Side-chain substitutions in a nanobody directed at ribosomal protein uS9

The target was bacterial small ribosomal subunit protein uS9.

Target sequence: MRNVVYYATGRRKESTARVFLKPGKGEIFINDKPLDEYFRMREAYRIKVRKPLEVLGILSKYRVDAYVKGGGTTGQADAVSLGLARALASISDEYKKILRKYDLLTRDSREVERKHYNKHKARKAHQWHKR

Starting nanobody, numbered sequentially and not by an antibody scheme: QVQLQESGGGLVQAGGSLRLSCAASGHTSFIDPMGWFRQAPGKEREFVGAIRALTGRTSYADSVKDRFTISRDNAKNTVYLEMNNLKPEDTAVYYCAAMVLRLRRPGILEEETYWGQGTQVTVSS

The predicted pose of the binder on its target:
Amino acid sequence: MRNVVYYATGRRKESTARVFLKPGKGEIFINDKPLDEYFRMREAYRIKVRKPLEVLGILSKYRVDAYVKGGGTTGQADAVSLGLARALASISDEYKKILRKYDLLTRDSREVERKHYNKHKARKAHQWHKR
Amino acid sequence: QVQLQESGGGLVQAGGSLRLSCAASGHTSFIDPMGWFRQAPGKEREFVGAIRALTGRTSYADSVKDRFTISRDNAKNTVYLEMNNLKPEDTAVYYCAAMVLRLRRPGILEEETYWGQGTQVTVSS
């Protein structure tokens, strides 16, 4: 059985995120840990990661698996948010338009500066996902 | 296409150990995760454990946690299942499974699960 997975990367300073997006129930994992575990002490980072889904009104529609490396936790949260936004944007032009409206597709500090910056429940196959 | 070949099954006494191997061959697709399922007679196939190539992280069913260990040799596209302190209820056909990701176009992948033929593990009391 074949399933579509939307994939994108995000980068922020020394942090890189690889984001895999597929139909789900709103699960979000970072390096195979639940989002609330990975950024346990940092609510602002959890909010930042969820933001692309929130502005689209789809917090419970997709499963997100993100893999980060490099940088500090701030950069990692930014990288995931950007990768997620880019993966979402590849789903539809409507998503892309909204994401751009909220400046969630802006990728690096140079672009930010220029803009006056004030930025997946297997069928049995679902068993593959971390439980 | 991707082909999975299990080996290492057999008959072992309760309390014993056994090591299963699963080698993936064929198409040069990205494979992540790889894992093990098992099916006892008259029961549904159940999850045993899996390993992620990208992170090396493992996950296990509660029934085998602390007794089974999964490892992977990425260079050989081979996953291993070390089974310790085996119990008669571990008797089953063990299946290797691999989730294969293929590029369909930029930003879009297809994933498909491939299964091995299974290897019998029998634990005598």

All structures and effects on binding described here were computed predictions, not measurements.

1. The first design carried P33N/L54Y/L101I. In the starting nanobody, its parent, P33 in CDR1 lay against target W128, L54 in CDR2 rested on target Y67, and L101 in CDR3 grazed target V5 and F20. In the model, these substitutions appeared to leave the nanobody far worse at binding. It could not be placed reliably on the target, so no contacts were available to explain the loss, and the parent was kept.

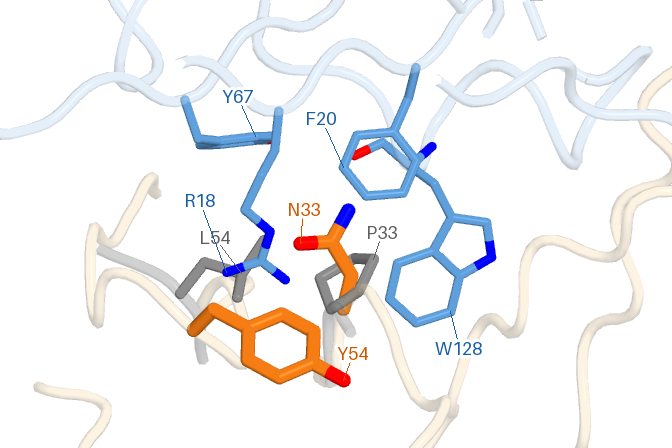
L54Y and P33N laid onto the parent's pose near target R18, F20, Y67 and W128, with old side chains gray, new ones orange and target residues blue. Each close-up shows one of several predicted models, with close polar atoms joined by dashes; the description keeps to bonds found in a majority of the models.

2. S29F/E110D/T113D altered the margins of the interface. S29 in CDR1 had no stable contact, while in CDR3, E110 brushed target R2 and N3, and T113 brushed target M1. Compared with the parent, the variant was predicted to bind far more weakly and was discarded. No dependable complex emerged, which the faint original contacts did not explain.

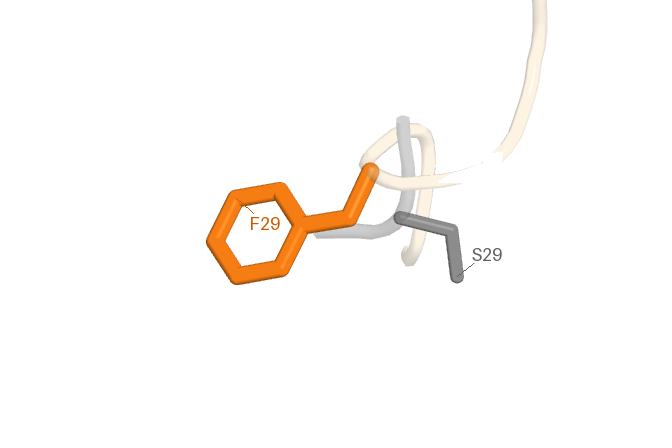
S29F laid onto the parent's pose, with no target residue near enough to draw.

3. S59F/G107S/E112D changed a non-contacting CDR2 serine and two CDR3 residues. G107 shared a backbone hydrogen bond with target Y7, and E112 lay against target M1 and R2, forming a salt bridge with the latter. The model indicated that the set likely diminished binding, and the parent stood. S107 added a hydrogen bond to the Y7 backbone, and D112 kept the salt bridge but left M1. Binder L101 gained contact with target V5, while binder R52 lost its packing against target D32. The lost packing may have outweighed the gains.

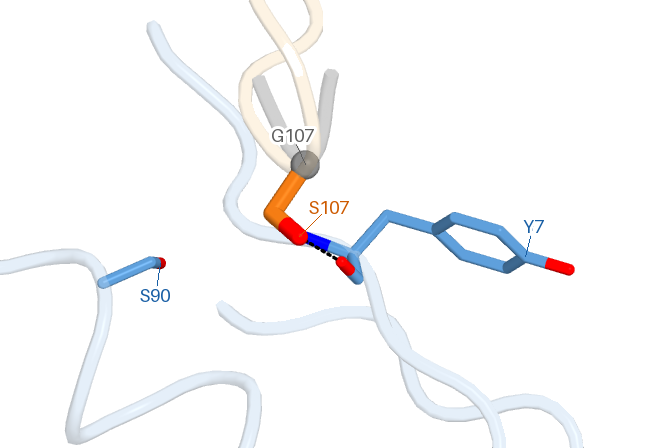
G107S beside target Y7 and S90.

4. The next design was T55L/M99I/L109M/E111Y. T55 in CDR2 touched target N31 and Y67 and hydrogen-bonded to target D32, and M99 in CDR3 met target W128. L109 paired its backbone with target V5 and rested on Y7 and F20; E111 paired with target N3, touched V5 and formed a salt bridge with K22. The modelled nanobody appeared much poorer at binding and was set aside. Its position was uncertain, but removing the charge of E111 and the hydroxyl of T55 plausibly contributed.

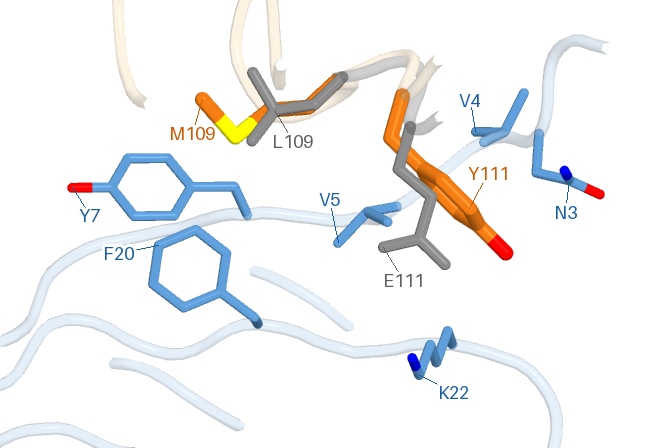
E111Y and L109M among target N3, V4, V5, Y7, F20 and K22.

5. S59P/G107S/I108T/L109F combined a change at non-contacting S59 with three in the CDR3 stretch that ran along target V5 to Y7, where I108 leaned on target Y6. Predicted binding was far weaker than that of the parent, which was retained. No reliable binding geometry was found. Proline may have strained the CDR2 backbone, or the new CDR3 side chains may have disturbed the pairing with the target strand.

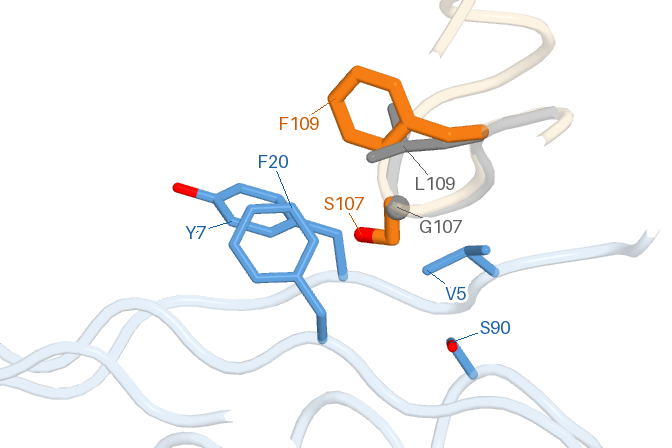
L109F and G107S with target V5, Y7, F20 and S90.

6. L101F/R104I/I108V lay wholly in CDR3. L101 had only skimmed target V5 and F20, R104 had scarcely reached target V4, and I108 had contacted target Y6. According to the model, the set likely enhanced binding, and this design became the parent. F101 settled against V5 and F20, V108 preserved the Y6 contact, and I104 had no stable partner. Binder F30 also came to rest on target F20. Fuller coverage of this hydrophobic patch was a likely cause, although no substitution was tested alone.

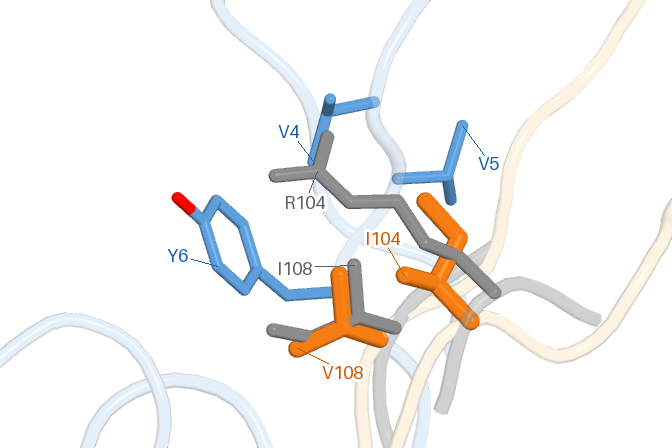
I108V and R104I alongside target V4, V5 and Y6.

7. F101L/G107L/L109R replaced the ring on target V5 and F20, the glycine paired with target Y7, and the leucine on target Y7 and F20. In the model, the changes appeared to make binding far worse, so design 6 remained the parent. The nanobody had no trustworthy placement. A charged arginine would be expected to suit the aromatic patch poorly, and leucine may have been too bulky at position 107.

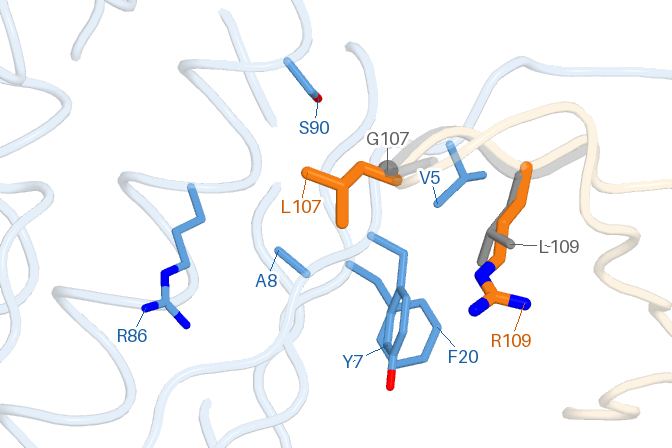
L109R and G107L near target V5, Y7, A8, F20, R86 and S90.

8. L54I/F101Y/E110D was tried next. In the parent, L54 contacted target R18, F20 and Y67, F101 covered target V5 and F20, and E110 lay against target R2. Variant and parent were predicted to bind about equally, and the parent was kept. I54 retained only Y67, Y101 preserved both ring contacts, and D110 added a salt bridge to R2. The gain and the losses may have cancelled.

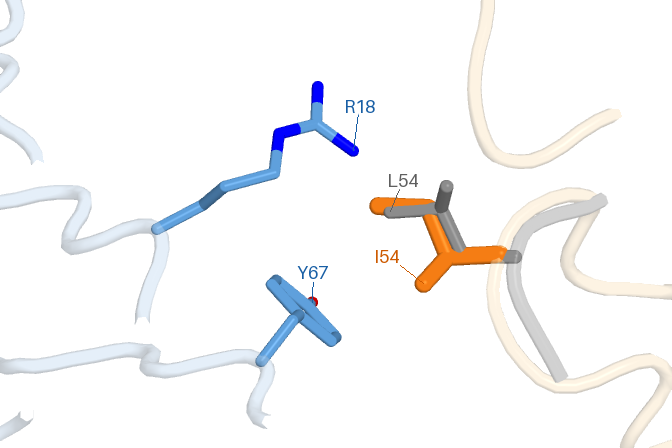
L54I with target R18 and Y67, the parent laid onto the new pose.

9. F30V/L109F/E112F affected F30 in CDR1, which touched target F20, together with L109 on target Y7 and F20 and the salt bridge from E112 to target R2. The prediction suggested greatly diminished binding, and none of the three was carried forward. No credible complex formed. Phenylalanine may have fitted poorly in the space occupied by L109, and F112 could offer no charge to R2.

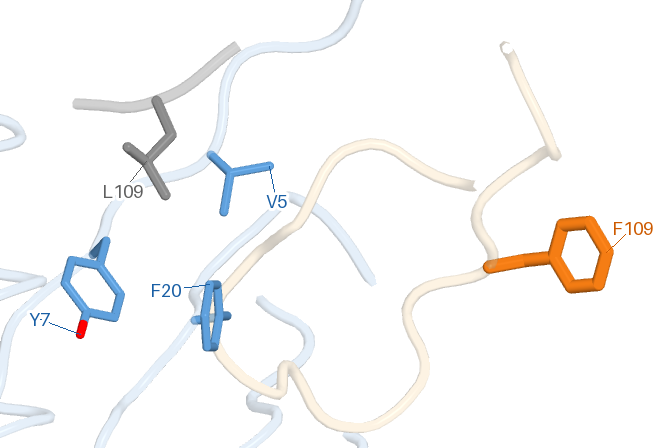
L109F laid onto the parent's pose beside target V5, Y7 and F20.

10. T55I/R57H/G107A/E111D involved two loops. In CDR2, T55 hydrogen-bonded to target D32, and R57 touched that residue while lying near the like charge of target K33. In CDR3, G107 and E111 paired with target Y7 and N3. The modelled variant appeared far worse at binding and was rejected. I55 lost the hydrogen bond and H57 made no lasting contact, whereas both backbone pairings survived and D111 still reached target K22. A looser hold around D32 may have contributed, but the contacts did not fully explain so large a loss.

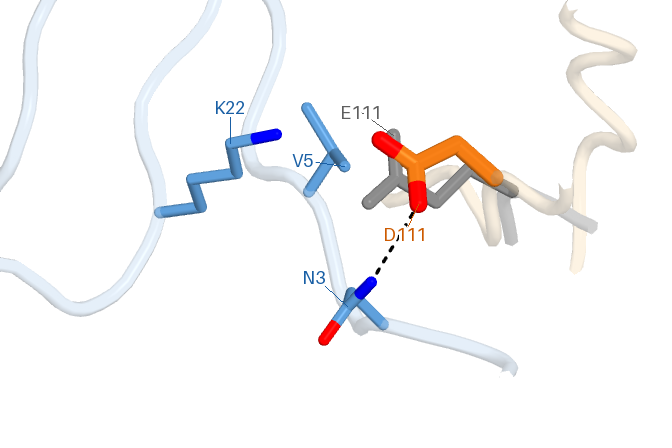
E111D with target N3, V5 and K22.

11. F30I/R52K/V108R changed one residue in each CDR: F30 on target F20, R52 in a salt bridge with target D32, and V108 on target Y6. Against the parent, the variant was expected to bind more weakly, and it was not adopted. I30 only grazed the target, but K52 kept the salt bridge and reached target Y67 and Q127, and R108 touched target V4 and Y6. These contacts gave no clear explanation; arginine may have suited its largely nonpolar neighbours less well than valine.

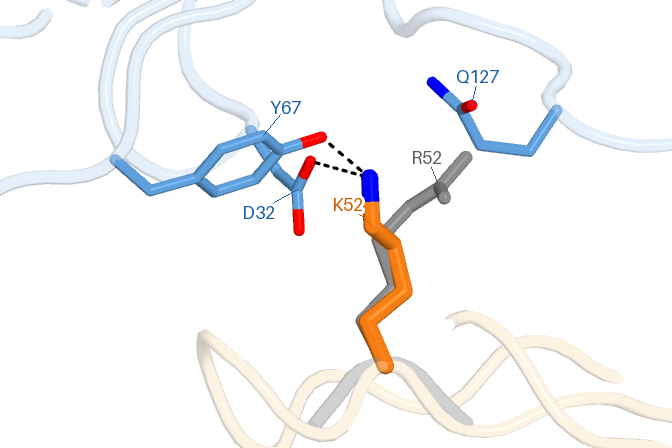
R52K with target D32, Y67 and Q127, the parent laid onto the new pose.

12. T28S/F30I/L54F/M99I followed. Neither T28 nor M99 had a persistent contact in the parent, while F30 touched target F20 and L54 touched target R18, F20 and Y67. The model indicated that binding was likely enhanced, making this the new parent. F54 spread across target T16, R18, Y67, V68 and K69, I30 met target Y7, and the binder's own D32 formed a salt bridge with target R18. Binder T55 lost its hydrogen bond to target D32. The broad ring may have more than compensated, though its effect was not isolated.

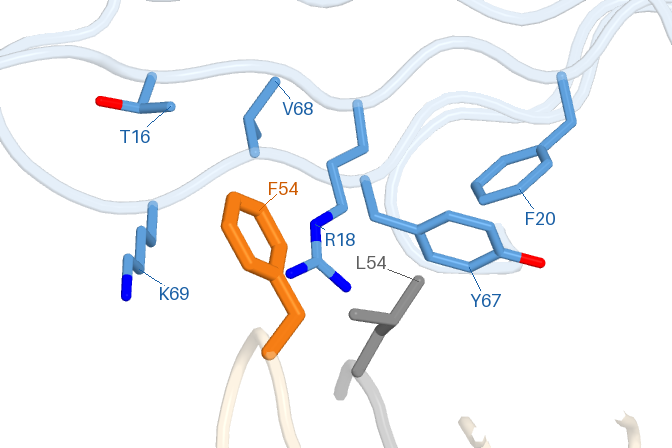
L54F among target T16, R18, F20, Y67, V68 and K69.

13. F54Q/T55G/R57S/E111Y replaced that ring along with T55, now only lightly engaged, R57 on target N31, and E111, the partner of target K22. In the model, the nanobody appeared to bind far less well, and design 12 stayed the parent. No placement was convincing. Removing CDR2 packing surface and a CDR3 salt bridge probably weakened both parts of the interface at once.

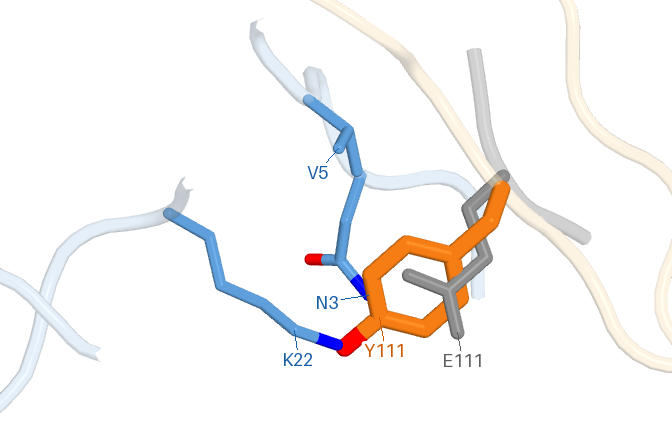
E111Y laid onto the parent's pose near target N3, V5 and K22.

14. F54Y/T55I/I104G/G107P altered the ring over target R18 and Y67, the light contacts of T55 around target N31 and of I104 with target V4, and the glycine bonded to target Y7. The variant was predicted to bind much more weakly than the parent and was dropped. Its orientation was unresolved. Proline lacks an amide hydrogen and restricts the backbone, so it may have disrupted the pairing with Y7.

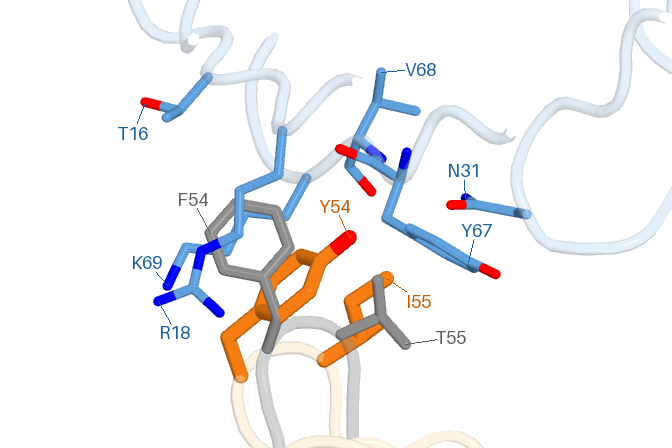
F54Y and T55I laid onto the parent's pose with target T16, R18, N31, Y67, V68 and K69.

15. F101Y/V108Y/E111N/E112D changed four CDR3 residues. F101 and V108 rested on target F20 and Y6, and E111 and E112 formed salt bridges with target K22 and R2, respectively. By the model's account, the set likely diminished binding sharply, leaving the parent in place. Both tyrosines made contact, but the nanobody shifted and lost both salt bridges, as well as that between binder D32 and target R18. The additional packing apparently could not replace the charge pairing.

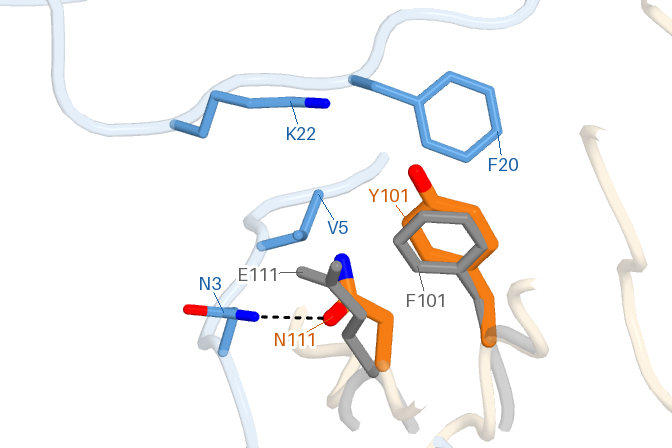
E111N and F101Y with target N3, V5, F20 and K22, the parent laid onto the new pose.

16. F54Y/F101L/I104R added a hydroxyl to the ring on target T16, R18 and Y67 to K69, and restored the starting residues at F101, which touched target F20, and I104, which brushed target V4. Modelled binding appeared far worse, and the parent was retained. Y54 hydrogen-bonded to the backbone of target V68 but packed only against Y67. L101 still reached target V5 and F20, while binder I30 left target Y7 and binder D32 lost target R18. The hydroxyl may have repositioned the ring, although the reversions could also have been responsible.

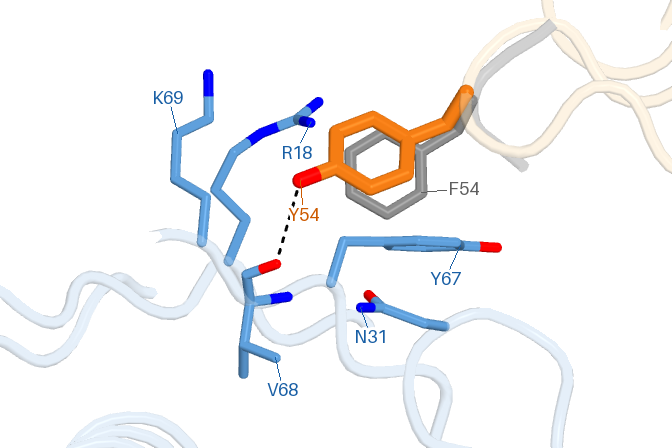
F54Y with target R18, N31, Y67, V68 and K69, the parent laid onto the new pose.

17. F54L/F101R/E110I/E112Y exchanged the two rings, on target Y67 and F20 respectively, and two glutamates that contacted target R2. Relative to the parent, computed binding was far weaker, and the design was discarded. No well-defined complex resulted. Less aromatic surface, a charge on the hydrophobic patch and the loss of acids beside R2 could each have contributed.

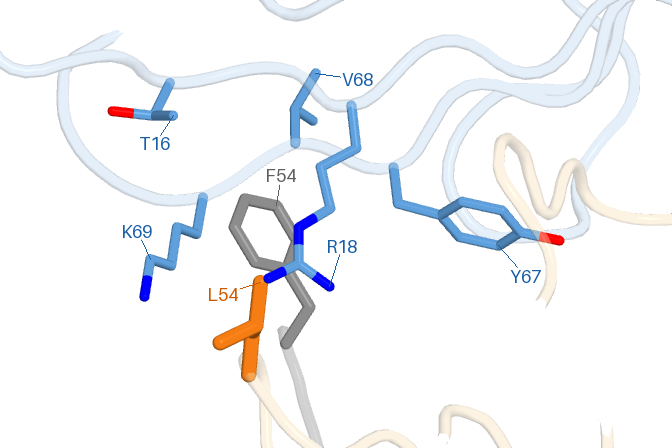
F54L laid onto the parent's pose among target T16, R18, Y67, V68 and K69.

18. P33A/R52K/L103P changed two residues that lacked stable contacts in the parent, P33 in CDR1 and L103 in CDR3, together with R52, which formed a salt bridge with target D32 and both touched and hydrogen-bonded to target Y67. The model suggested that the set likely enhanced binding, and it was adopted. K52 kept both polar interactions as the nanobody shifted. Binder T55 regained target N31 and its hydrogen bond to target D32, F54 traded target T16 and V68 for F20, and the salt bridge to target R18 disappeared. Removing one proline and introducing another may have reshaped the loops, but the contacts did not single out a cause.

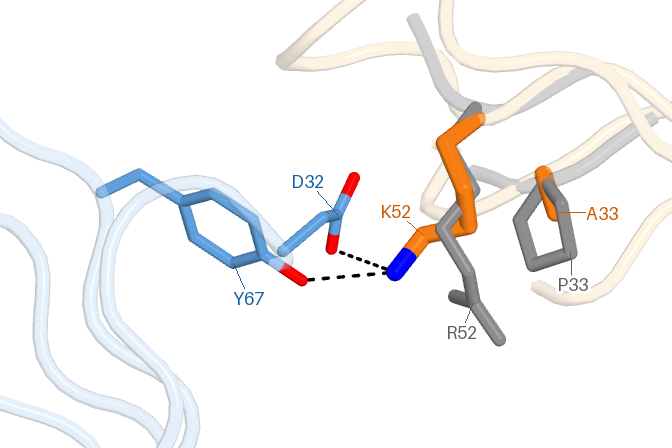
R52K and P33A with target D32 and Y67, the parent laid onto the new pose.

Design 18 was the best overall, with a confidently modelled interface and far better predicted binding than the starting nanobody. It carried T28S/F30I/P33A/R52K/L54F/M99I/L101F/L103P/R104I/I108V, accumulated from designs 6, 12 and 18.

Final sequence: QVQLQESGGGLVQAGGSLRLSCAASGHSSIIDAMGWFRQAPGKEREFVGAIKAFTGRTSYADSVKDRFTISRDNAKNTVYLEMNNLKPEDTAVYYCAAIVFRPIRPGVLEEETYWGQGTQVTVSS

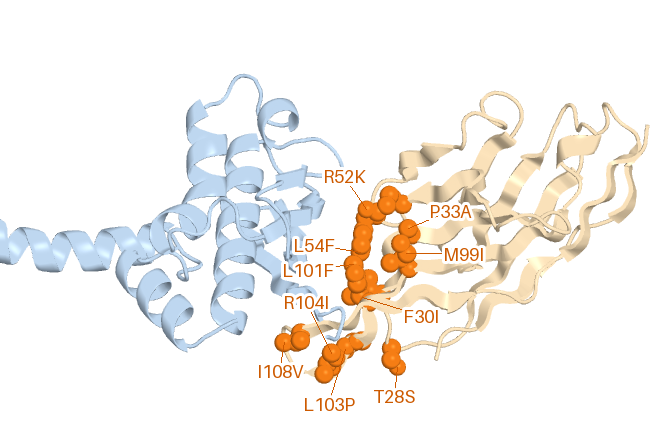
The final complex, with the target pale blue, the binder pale orange and side chains that differ from the start as orange spheres.

The predictions favored a binder whose CDR3 ran along the target strand, with G107, L109 and E111 making backbone hydrogen bonds to target Y7, V5 and N3. The preferred residues were glycine at 107, a branched aliphatic residue at 108 against target Y6, leucine at 109 on target Y7 and F20, and glutamate at 111 opposite target K22. Acidic residues at 110 and 112 suited target R2, with E110 supplying the final salt bridge.

They also favored phenylalanines at 54 and 101, which together covered target V5, R18, F20 and Y67, although tyrosine at 101 was tolerated in one combination. In CDR2, a basic residue at 52 and threonine at 55 engaged target D32 and Y67, with R57 packed against target D32.

Predicted binding fell in every design that replaced T55, G107, L109, E111 or E112, placed tyrosine or glutamine at 54, or introduced arginine at 101, 108 or 109. Because substitutions always came in groups, these were changes the predictions argued against in combination, and their individual costs remained unknown.